# Nanobody design against an Aeromonas DUF2158 domain-containing protein

Target, a DUF2158 domain-containing protein from Aeromonas: MQDDVRFSVGHVVGLPSGGPNMVVSSIRGEAGDVTCVWFHTPESAELLERTFYAETLCLNYGEPAAGYPEVQLHPGQMVRLRSGGPDMTVEYVKDDGYSKRVSCIWFAHRNLAQTPSSAIFNQNTLVVVE

Starting nanobody, numbered sequentially along the chain: QVQLQESGGGLVQAGSSLRLACAATGSSQPFNRMGWYRQAPGKQRGMVAIITLFGLTYYADSVKGRFTISRDNAKNTVYLQMNSLKPEDTATYYCHAVRLDIDSERSTQDDYWGQGTQVTVSS

The predicted pose of the binder on its target:
Amino acid sequence: MQDDVRFSVGHVVGLPSGGPNMVVSSIRGEAGDVTCVWFHTPESAELLERTFYAETLCLNYGEPAAGYPEVQLHPGQMVRLRSGGPDMTVEYVKDDGYSKRVSCIWFAHRNLAQTPSSAIFNQNTLVVVE
Amino acid sequence: QVQLQESGGGLVQAGSSLRLACAATGSSQPFNRMGWYRQAPGKQRGMVAIITLFGLTYYADSVKGRFTISRDNAKNTVYLQMNSLKPEDTATYYCHAVRLDIDSERSTQDDYWGQGTQVTVSS
């Protein structure tokens, strides 16, 4: 039985039929479209993105119904996507008071001889790693 | 058009120092990441050092402690101070710059490469 479920950016979600843990990256208002991001495997440099109708998703067990408080990240912080994946370093944060996006950098399997991987995330999809 | 121009390469004896510079023209926007890569004959191009807009640095293990990367954001220029040079450092050194459009709906990453400068270290 499904109650009226509301998603927030940063919620970890999945499909009732199974599949990967995903994190809500954006929500398109009236259409009910929920865009999710996740890494293919914990070791992977491959970031995946898909858009779902909200009705096809469910909150993972233990997710706060109200979502997560907004965070402010800073360059140099070590972070991880809430849905899992590699440890990443915050490379750049736009300081304009409106953008919630950051770029993160990581090296696949600690191989510093190669070009690092990078991607842009909403700050609320990330958690700071100790 | 963005163009990266390397300078400071040359032929030097082992143990010597060189300073590479890479000036970017054709962009008023600062680059989110700048760095140096190198390629020796018969080898793949590999990262030497990277510096981000806010000063985070990364070095290949083989150069750590000998090379120092720095940048001047006002001049859109990145530098590589190379000390205690070894014959193994002989390579073409390429400047690399990355610009991110973090505000667009599709957030984009543009990569730029210089033409390279030769560094030759003789014993």

All structures and binding outcomes here are computed predictions, not laboratory measurements.

## Round 1

Modelling places L56I, Y59K and L100Y about level with the starting design, which remains the incumbent, or best design so far. Ile56 rests on target Gly76 as leucine did, and position 59 stays peripheral. Tyr100 hydrogen-bonds to target Glu91 and Ser103, which Leu100 only grazed. The contacts do not explain why this brings no net gain.

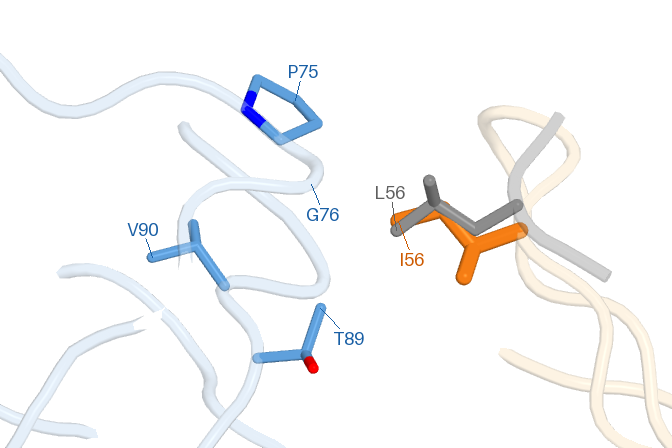
L56I near target Gly76 and Thr89, with the old side chain gray, the new one orange and target residues blue. In every panel, a dashed line is a polar contact in that particular model; the text goes by what most predictions agree on, which may be fewer bonds.

## Round 2

For L100Y with I102F, the predicted verdict is an improved binder, which becomes the incumbent. Tyr100 hydrogen-bonds to target Glu91 and lies against Ser103 and Ile120. Phe102 sits among target Tyr92, Lys94, Arg101 and Ile120, much as isoleucine did. The two CDR3 rings probably fill this surface better, though neither is tested alone.

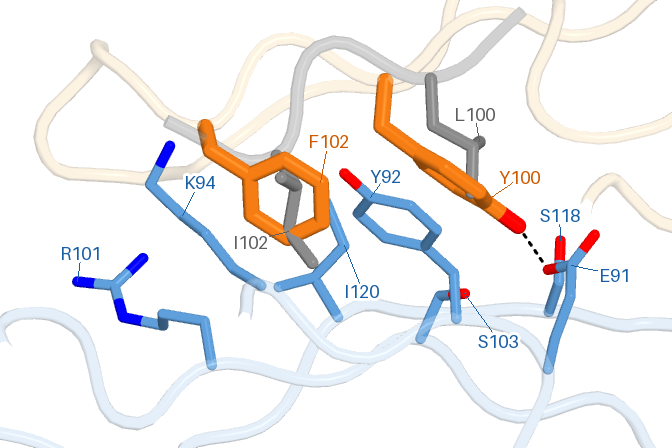
I102F and L100Y with target Glu91, Tyr92, Ser103 and Ile120.

## Round 3

The Y100F, F102Y and R106S variant is predicted to bind far more weakly than the incumbent. Lacking a hydroxyl, Phe100 loses the hydrogen bond to target Glu91, while Ser106 gives up a salt bridge to target Glu49. These losses apparently outweigh anything gained by Tyr102, which keeps its packing and adds a backbone hydrogen bond to target Arg101.

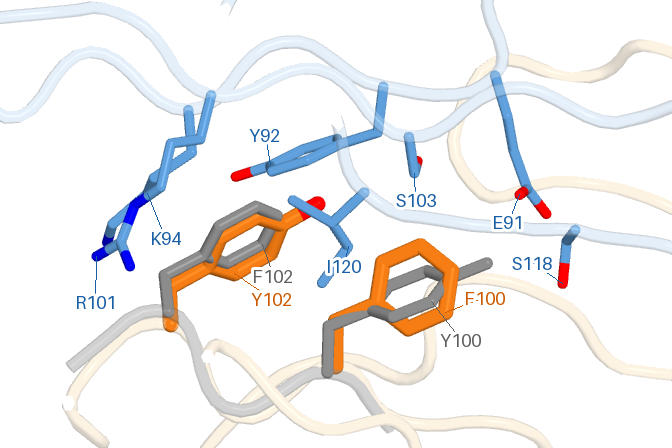
F102Y and Y100F with target Glu91, Tyr92 and Arg101.

## Round 4

Following F102V, R106N and S107D, the modelled complex shows impaired binding. The small Val102 merely brushes target Lys94, vacating the patch that phenylalanine covered. Asn106 loses the salt bridge to target Glu49. Asp107 forms a new one with target Arg101, but this does not appear to compensate.

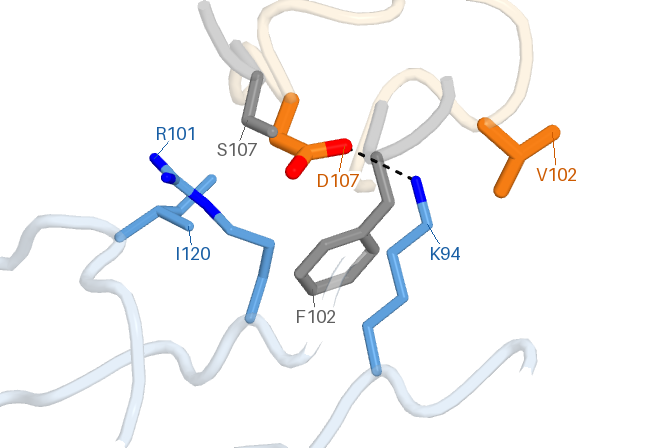
F102V and S107D near target Lys94, Arg101 and Ile120, with the old binder laid onto the new pose.

## Round 5

The predicted effect of I50V, L56F and F102I is strongly unfavorable. The variant has no reliable placement on the target, so its contacts cannot be read. In the incumbent, Ile50 makes little contact, Leu56 lies against target Gly76, and Phe102 covers the patch around target Tyr92. Added bulk at 56 and the missing ring at 102 may both contribute.

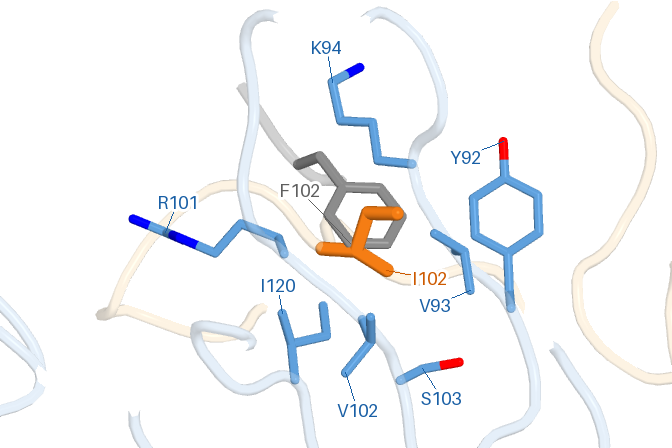
F102I laid onto the earlier pose, near target Tyr92, Lys94 and Ile120.

## Round 6

With N32H, R106E and S107R in place, predicted binding is stronger, and all three pass into the incumbent. His32 settles against target Tyr92, which asparagine scarcely reached. Glu106 has no stable partner, but Arg107 takes over the salt bridge to target Glu49 and lays its long side chain along target Arg101 and Ile120. Binder Phe102 also gains contact with target Val102 and Ser103. Moving the arginine thus seems to preserve the charge pair while adding packing.

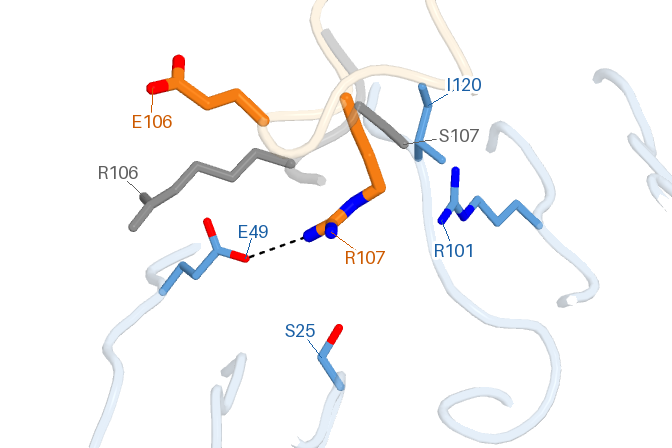
S107R and R106E with target Glu49, Arg101 and Ile120.

## Round 7

Modelling places T52I, Y100R and D101S far below the incumbent. Ile52 adds contact with target Ile105, and position 101 remains marginal. Arg100 forms a salt bridge with target Glu91 and hydrogen-bonds to Ser103 and Ser118, although binder Phe102 loses target Ser103. These contacts do not explain so large a drop. One possibility is that Arg100 competes with binder Arg33, which already pairs with that glutamate.

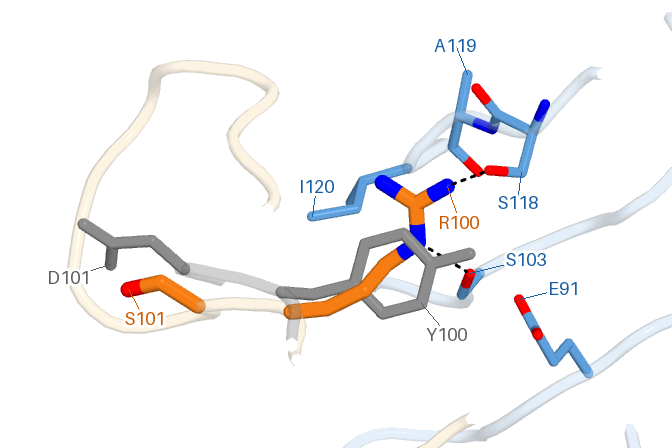
Y100R and D101S with target Glu91, Ser103 and Ser118.

## Round 8

For L56D with S104T, the computed verdict is a severely impaired binder, with no dependable binding geometry. Ser104 only skimmed target Arg101, whereas Leu56 rested on target Gly76. A carboxylate there may have to shed water without finding a charged partner, making Asp56 the likelier, but unproven, cause.

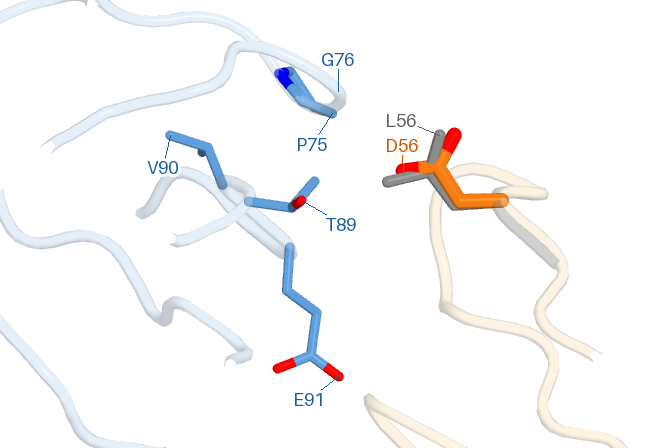
L56D laid onto the earlier pose, near target Pro75, Gly76 and Glu91.

## Round 9

The L56P and Y58R variant is expected to bind far more weakly than the incumbent, and its position on the target is uncertain. It gives up the leucine facing target Gly76 and the ring covering target Ile105 and Phe107. Proline may distort CDR2, and a charged arginine probably suits that hydrophobic patch poorly.

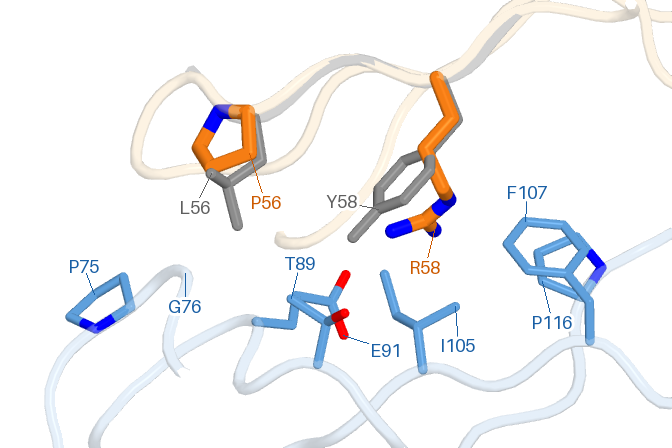
Y58R and L56P laid onto the earlier pose, near target Gly76, Ile105 and Phe107.

## Round 10

Following H32N and R107S, the complex shows impaired predicted binding. Asn32 largely lets go of target Tyr92. Ser107 hydrogen-bonds to target Arg101 but cannot replace the salt bridge to Glu49, and binder Tyr100 and Phe102 also lose contacts. This double reversion supports His32 and Arg107 as a pair, without separating their contributions.

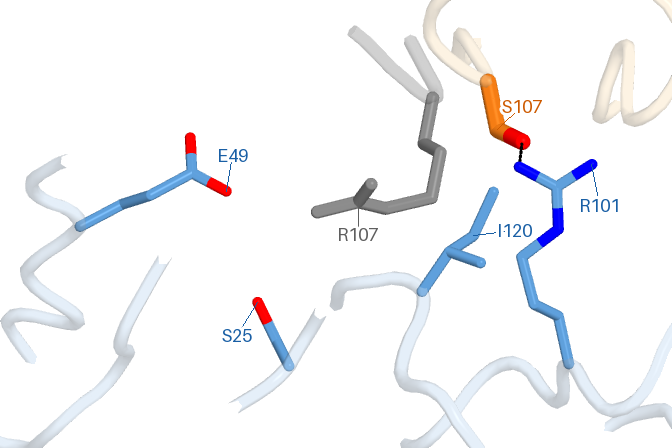
R107S with target Glu49, Arg101 and Ile120.

## Round 11

The computed effect of H32N with Y58F is unfavorable. Asn32 again hardly reaches target Tyr92, while Phe58 keeps target Phe107 and trades Ile105 for Thr89. Both variants that restore Asn32 fare worse, which suggests that the histidine's packing matters.

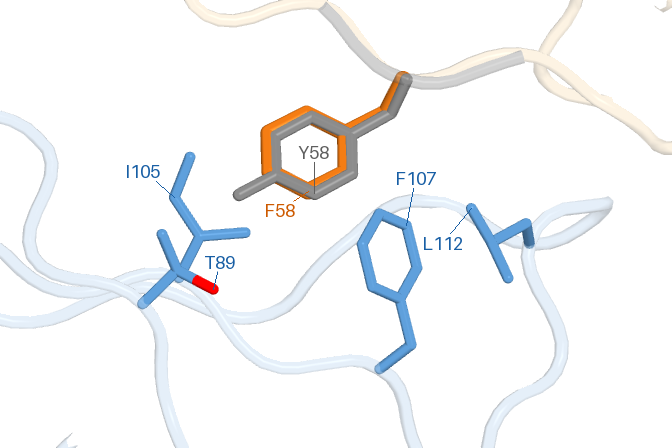
Y58F with target Thr89, Ile105, Phe107 and Leu112.

## Round 12

With R33K, L53G and Y100N in place, predicted binding is far weaker, and no trustworthy complex emerges. In the incumbent, Arg33 and Tyr100 both bond to target Glu91 and Ser118, and Leu53 leans on target Tyr92. Lysine keeps the charge but lacks arginine's forked hydrogen-bonding group, and the other replacements are much smaller, so this central network probably comes apart.

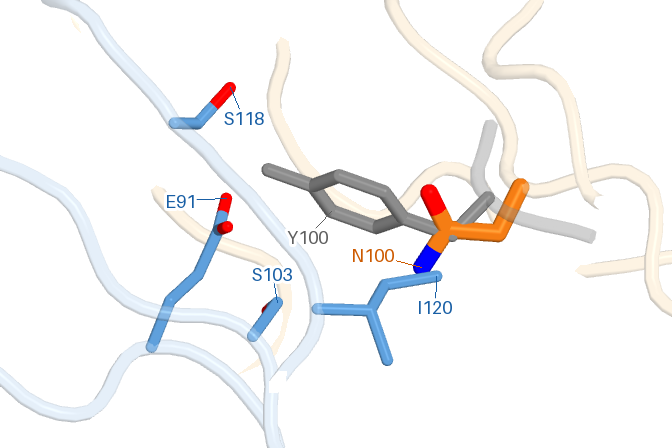
Y100N laid onto the earlier pose, near target Glu91, Ser103 and Ser118.

## Round 13

Modelling places L53T, Y100L and T108Q below the incumbent. Thr53 still meets target Tyr92, and Gln108 loses only a glancing contact. Leu100 cannot make tyrosine's hydrogen bonds to target Glu91 and Ser118 and sits loosely on the surface, making it the most plausible source of the loss.

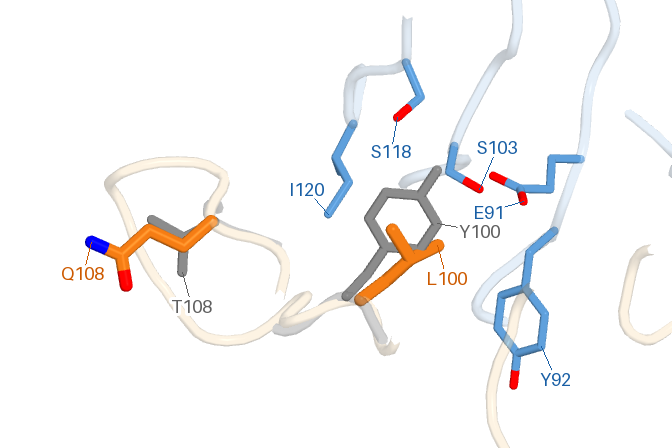
Y100L and T108Q with target Glu91, Ser118 and Ile120.

## Round 14

For L56F, Y58Q and Y100L, the predicted verdict is an impaired binder. Phe56 shifts from target Gly76 to Thr89 and Ile105, so a ring can be accommodated here in some settings. Gln58 keeps target Phe107 but loses Ile105. Leu100 again forfeits tyrosine's hydrogen bonds and close packing, the likely common thread with round 13.

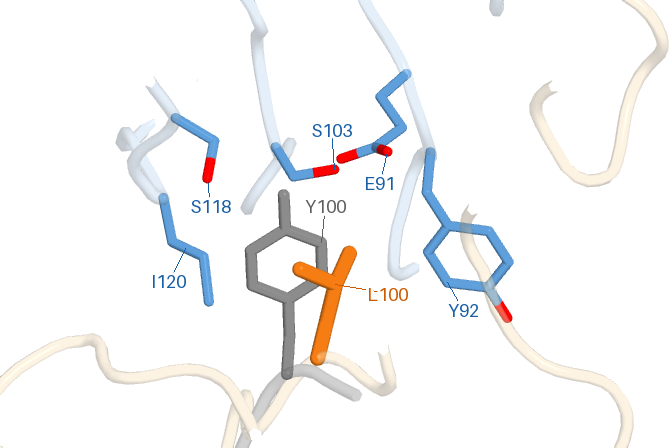
Y100L with target Glu91, Tyr92 and Ser103.

## Round 15

The H32K, F102M and Q109N variant is predicted to bind far more weakly than the incumbent. Lys32 still meets target Tyr92, Asn109 still bonds to target Ser118, and Met102 keeps every partner except target Ser103. The contacts leave the size of the drop unexplained, although flexible chains may cost more to hold in place than the rings they replace.

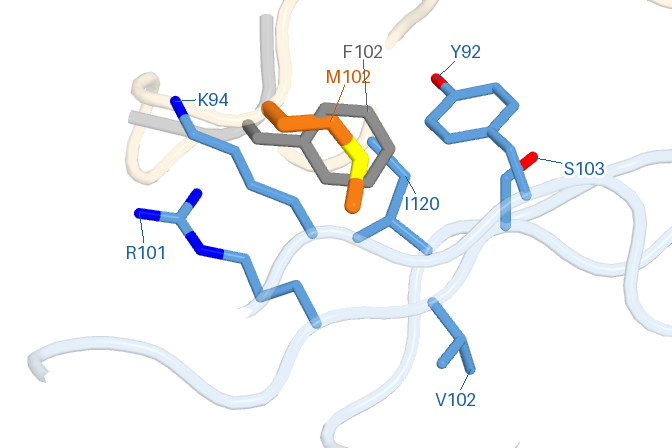
F102M with target Tyr92, Lys94, Ser103 and Ile120.

## Round 16

Following F54W, L56R and F102H, modelled binding is severely impaired, and the binder cannot be placed with confidence. Trp54 enlarges the ring that faced target Pro75 and Tyr92, Arg56 adds charge where leucine met target Gly76, and His102 makes a well-packed ring more polar. Any of these could be responsible.

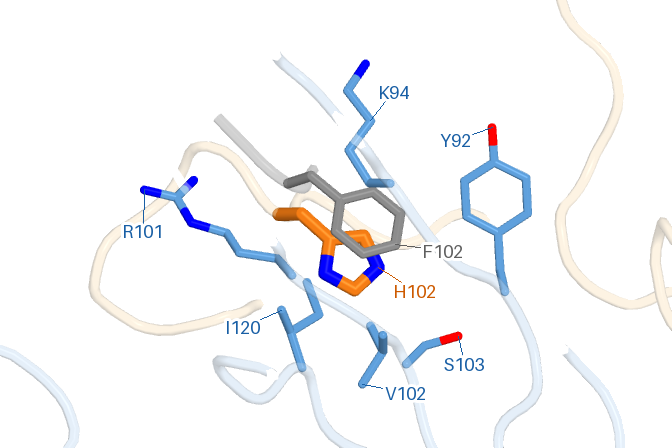
F102H laid onto the earlier pose, near target Tyr92, Arg101 and Ile120.

## Round 17

The predicted effect of F54K, Y58F and Q109K is favorable, and this variant becomes the incumbent. Lys54 keeps the contacts with target Pro75 and Tyr92, presumably through its hydrocarbon stem. Phe58 adds target Thr89 and Leu112 to Ile105 and Phe107, a largely nonpolar patch suited to a plain ring. Lys109 retains the hydrogen bond to target Ser118 and adds one to its backbone. Y58F also features in the round 11 loss, so the credit belongs to the combination.

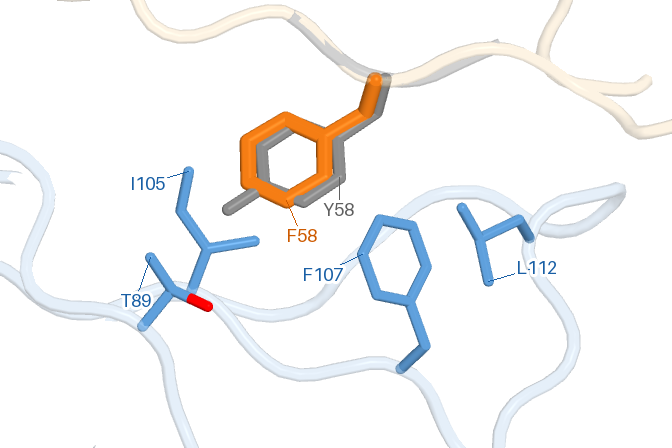
Y58F with target Thr89, Ile105, Phe107 and Leu112.

## Round 18

With H32M, R33H and S104W in place, predicted binding is weaker than for the incumbent. Met32 stays on target Tyr92. His33 reduces the salt bridge with target Glu91 to a hydrogen bond and loses Ser118, while binder Tyr100 exchanges target Glu91 for Ala119. Trp104 loses serine's backbone hydrogen bond to target Arg101. The looser hold on target Glu91 is a likely cause.

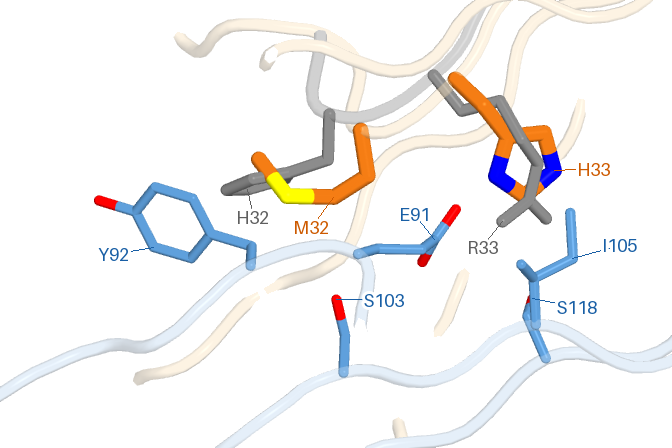
R33H and H32M with target Glu91, Tyr92 and Ser118.

## The resulting design

The best design is the round 17 variant, carrying N32H, F54K, Y58F, L100Y, I102F, R106E, S107R and Q109K. Its interface is confidently modelled, and it is predicted to bind far better than the starting nanobody.

Final sequence: QVQLQESGGGLVQAGSSLRLACAATGSSQPFHRMGWYRQAPGKQRGMVAIITLKGLTFYADSVKGRFTISRDNAKNTVYLQMNSLKPEDTATYYCHAVRYDFDSEERTKDDYWGQGTQVTVSS

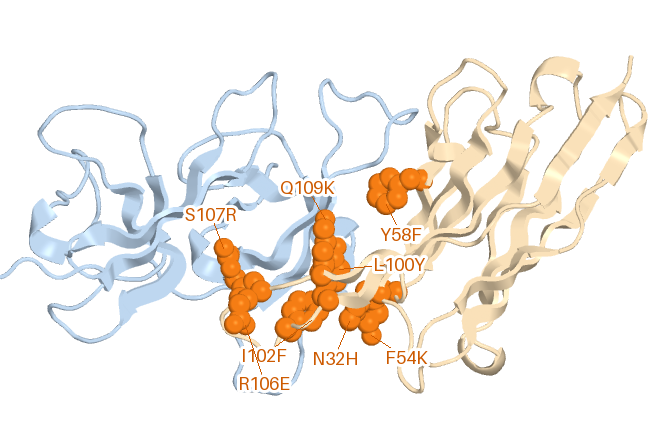
The whole final complex, with the target pale blue, the binder pale orange and side chains that differ from the start as orange spheres.

## What the predictions favor

Every round combines changes, so preferences at single positions are inferences. At the center, the predictions favor binder Arg33 and Tyr100, which together hold target Glu91 and Ser118. Beside them, they favor His32 against target Tyr92 and the nonpolar ring of Phe102 among target Tyr92, Lys94, Arg101 and Ile120.

In CDR2, they favor leucine or isoleucine at 56 against target Gly76 and an aromatic ring at 58 over target Ile105 and Phe107, while 54 accepts lysine. In CDR3, they favor an arginine that reaches target Glu49, preferably from 107, and a long hydrogen-bond donor at 109 for target Ser118. Binder framework residues Tyr37 and Met47 contact the target loop from Leu112 to Pro116, and binder Glu105 pairs with target Arg28, but these positions are untested.

The predictions disfavor designs with charge or proline at binder position 56, replacements for Arg33, Tyr100 or Phe102, or no partner for target Glu49.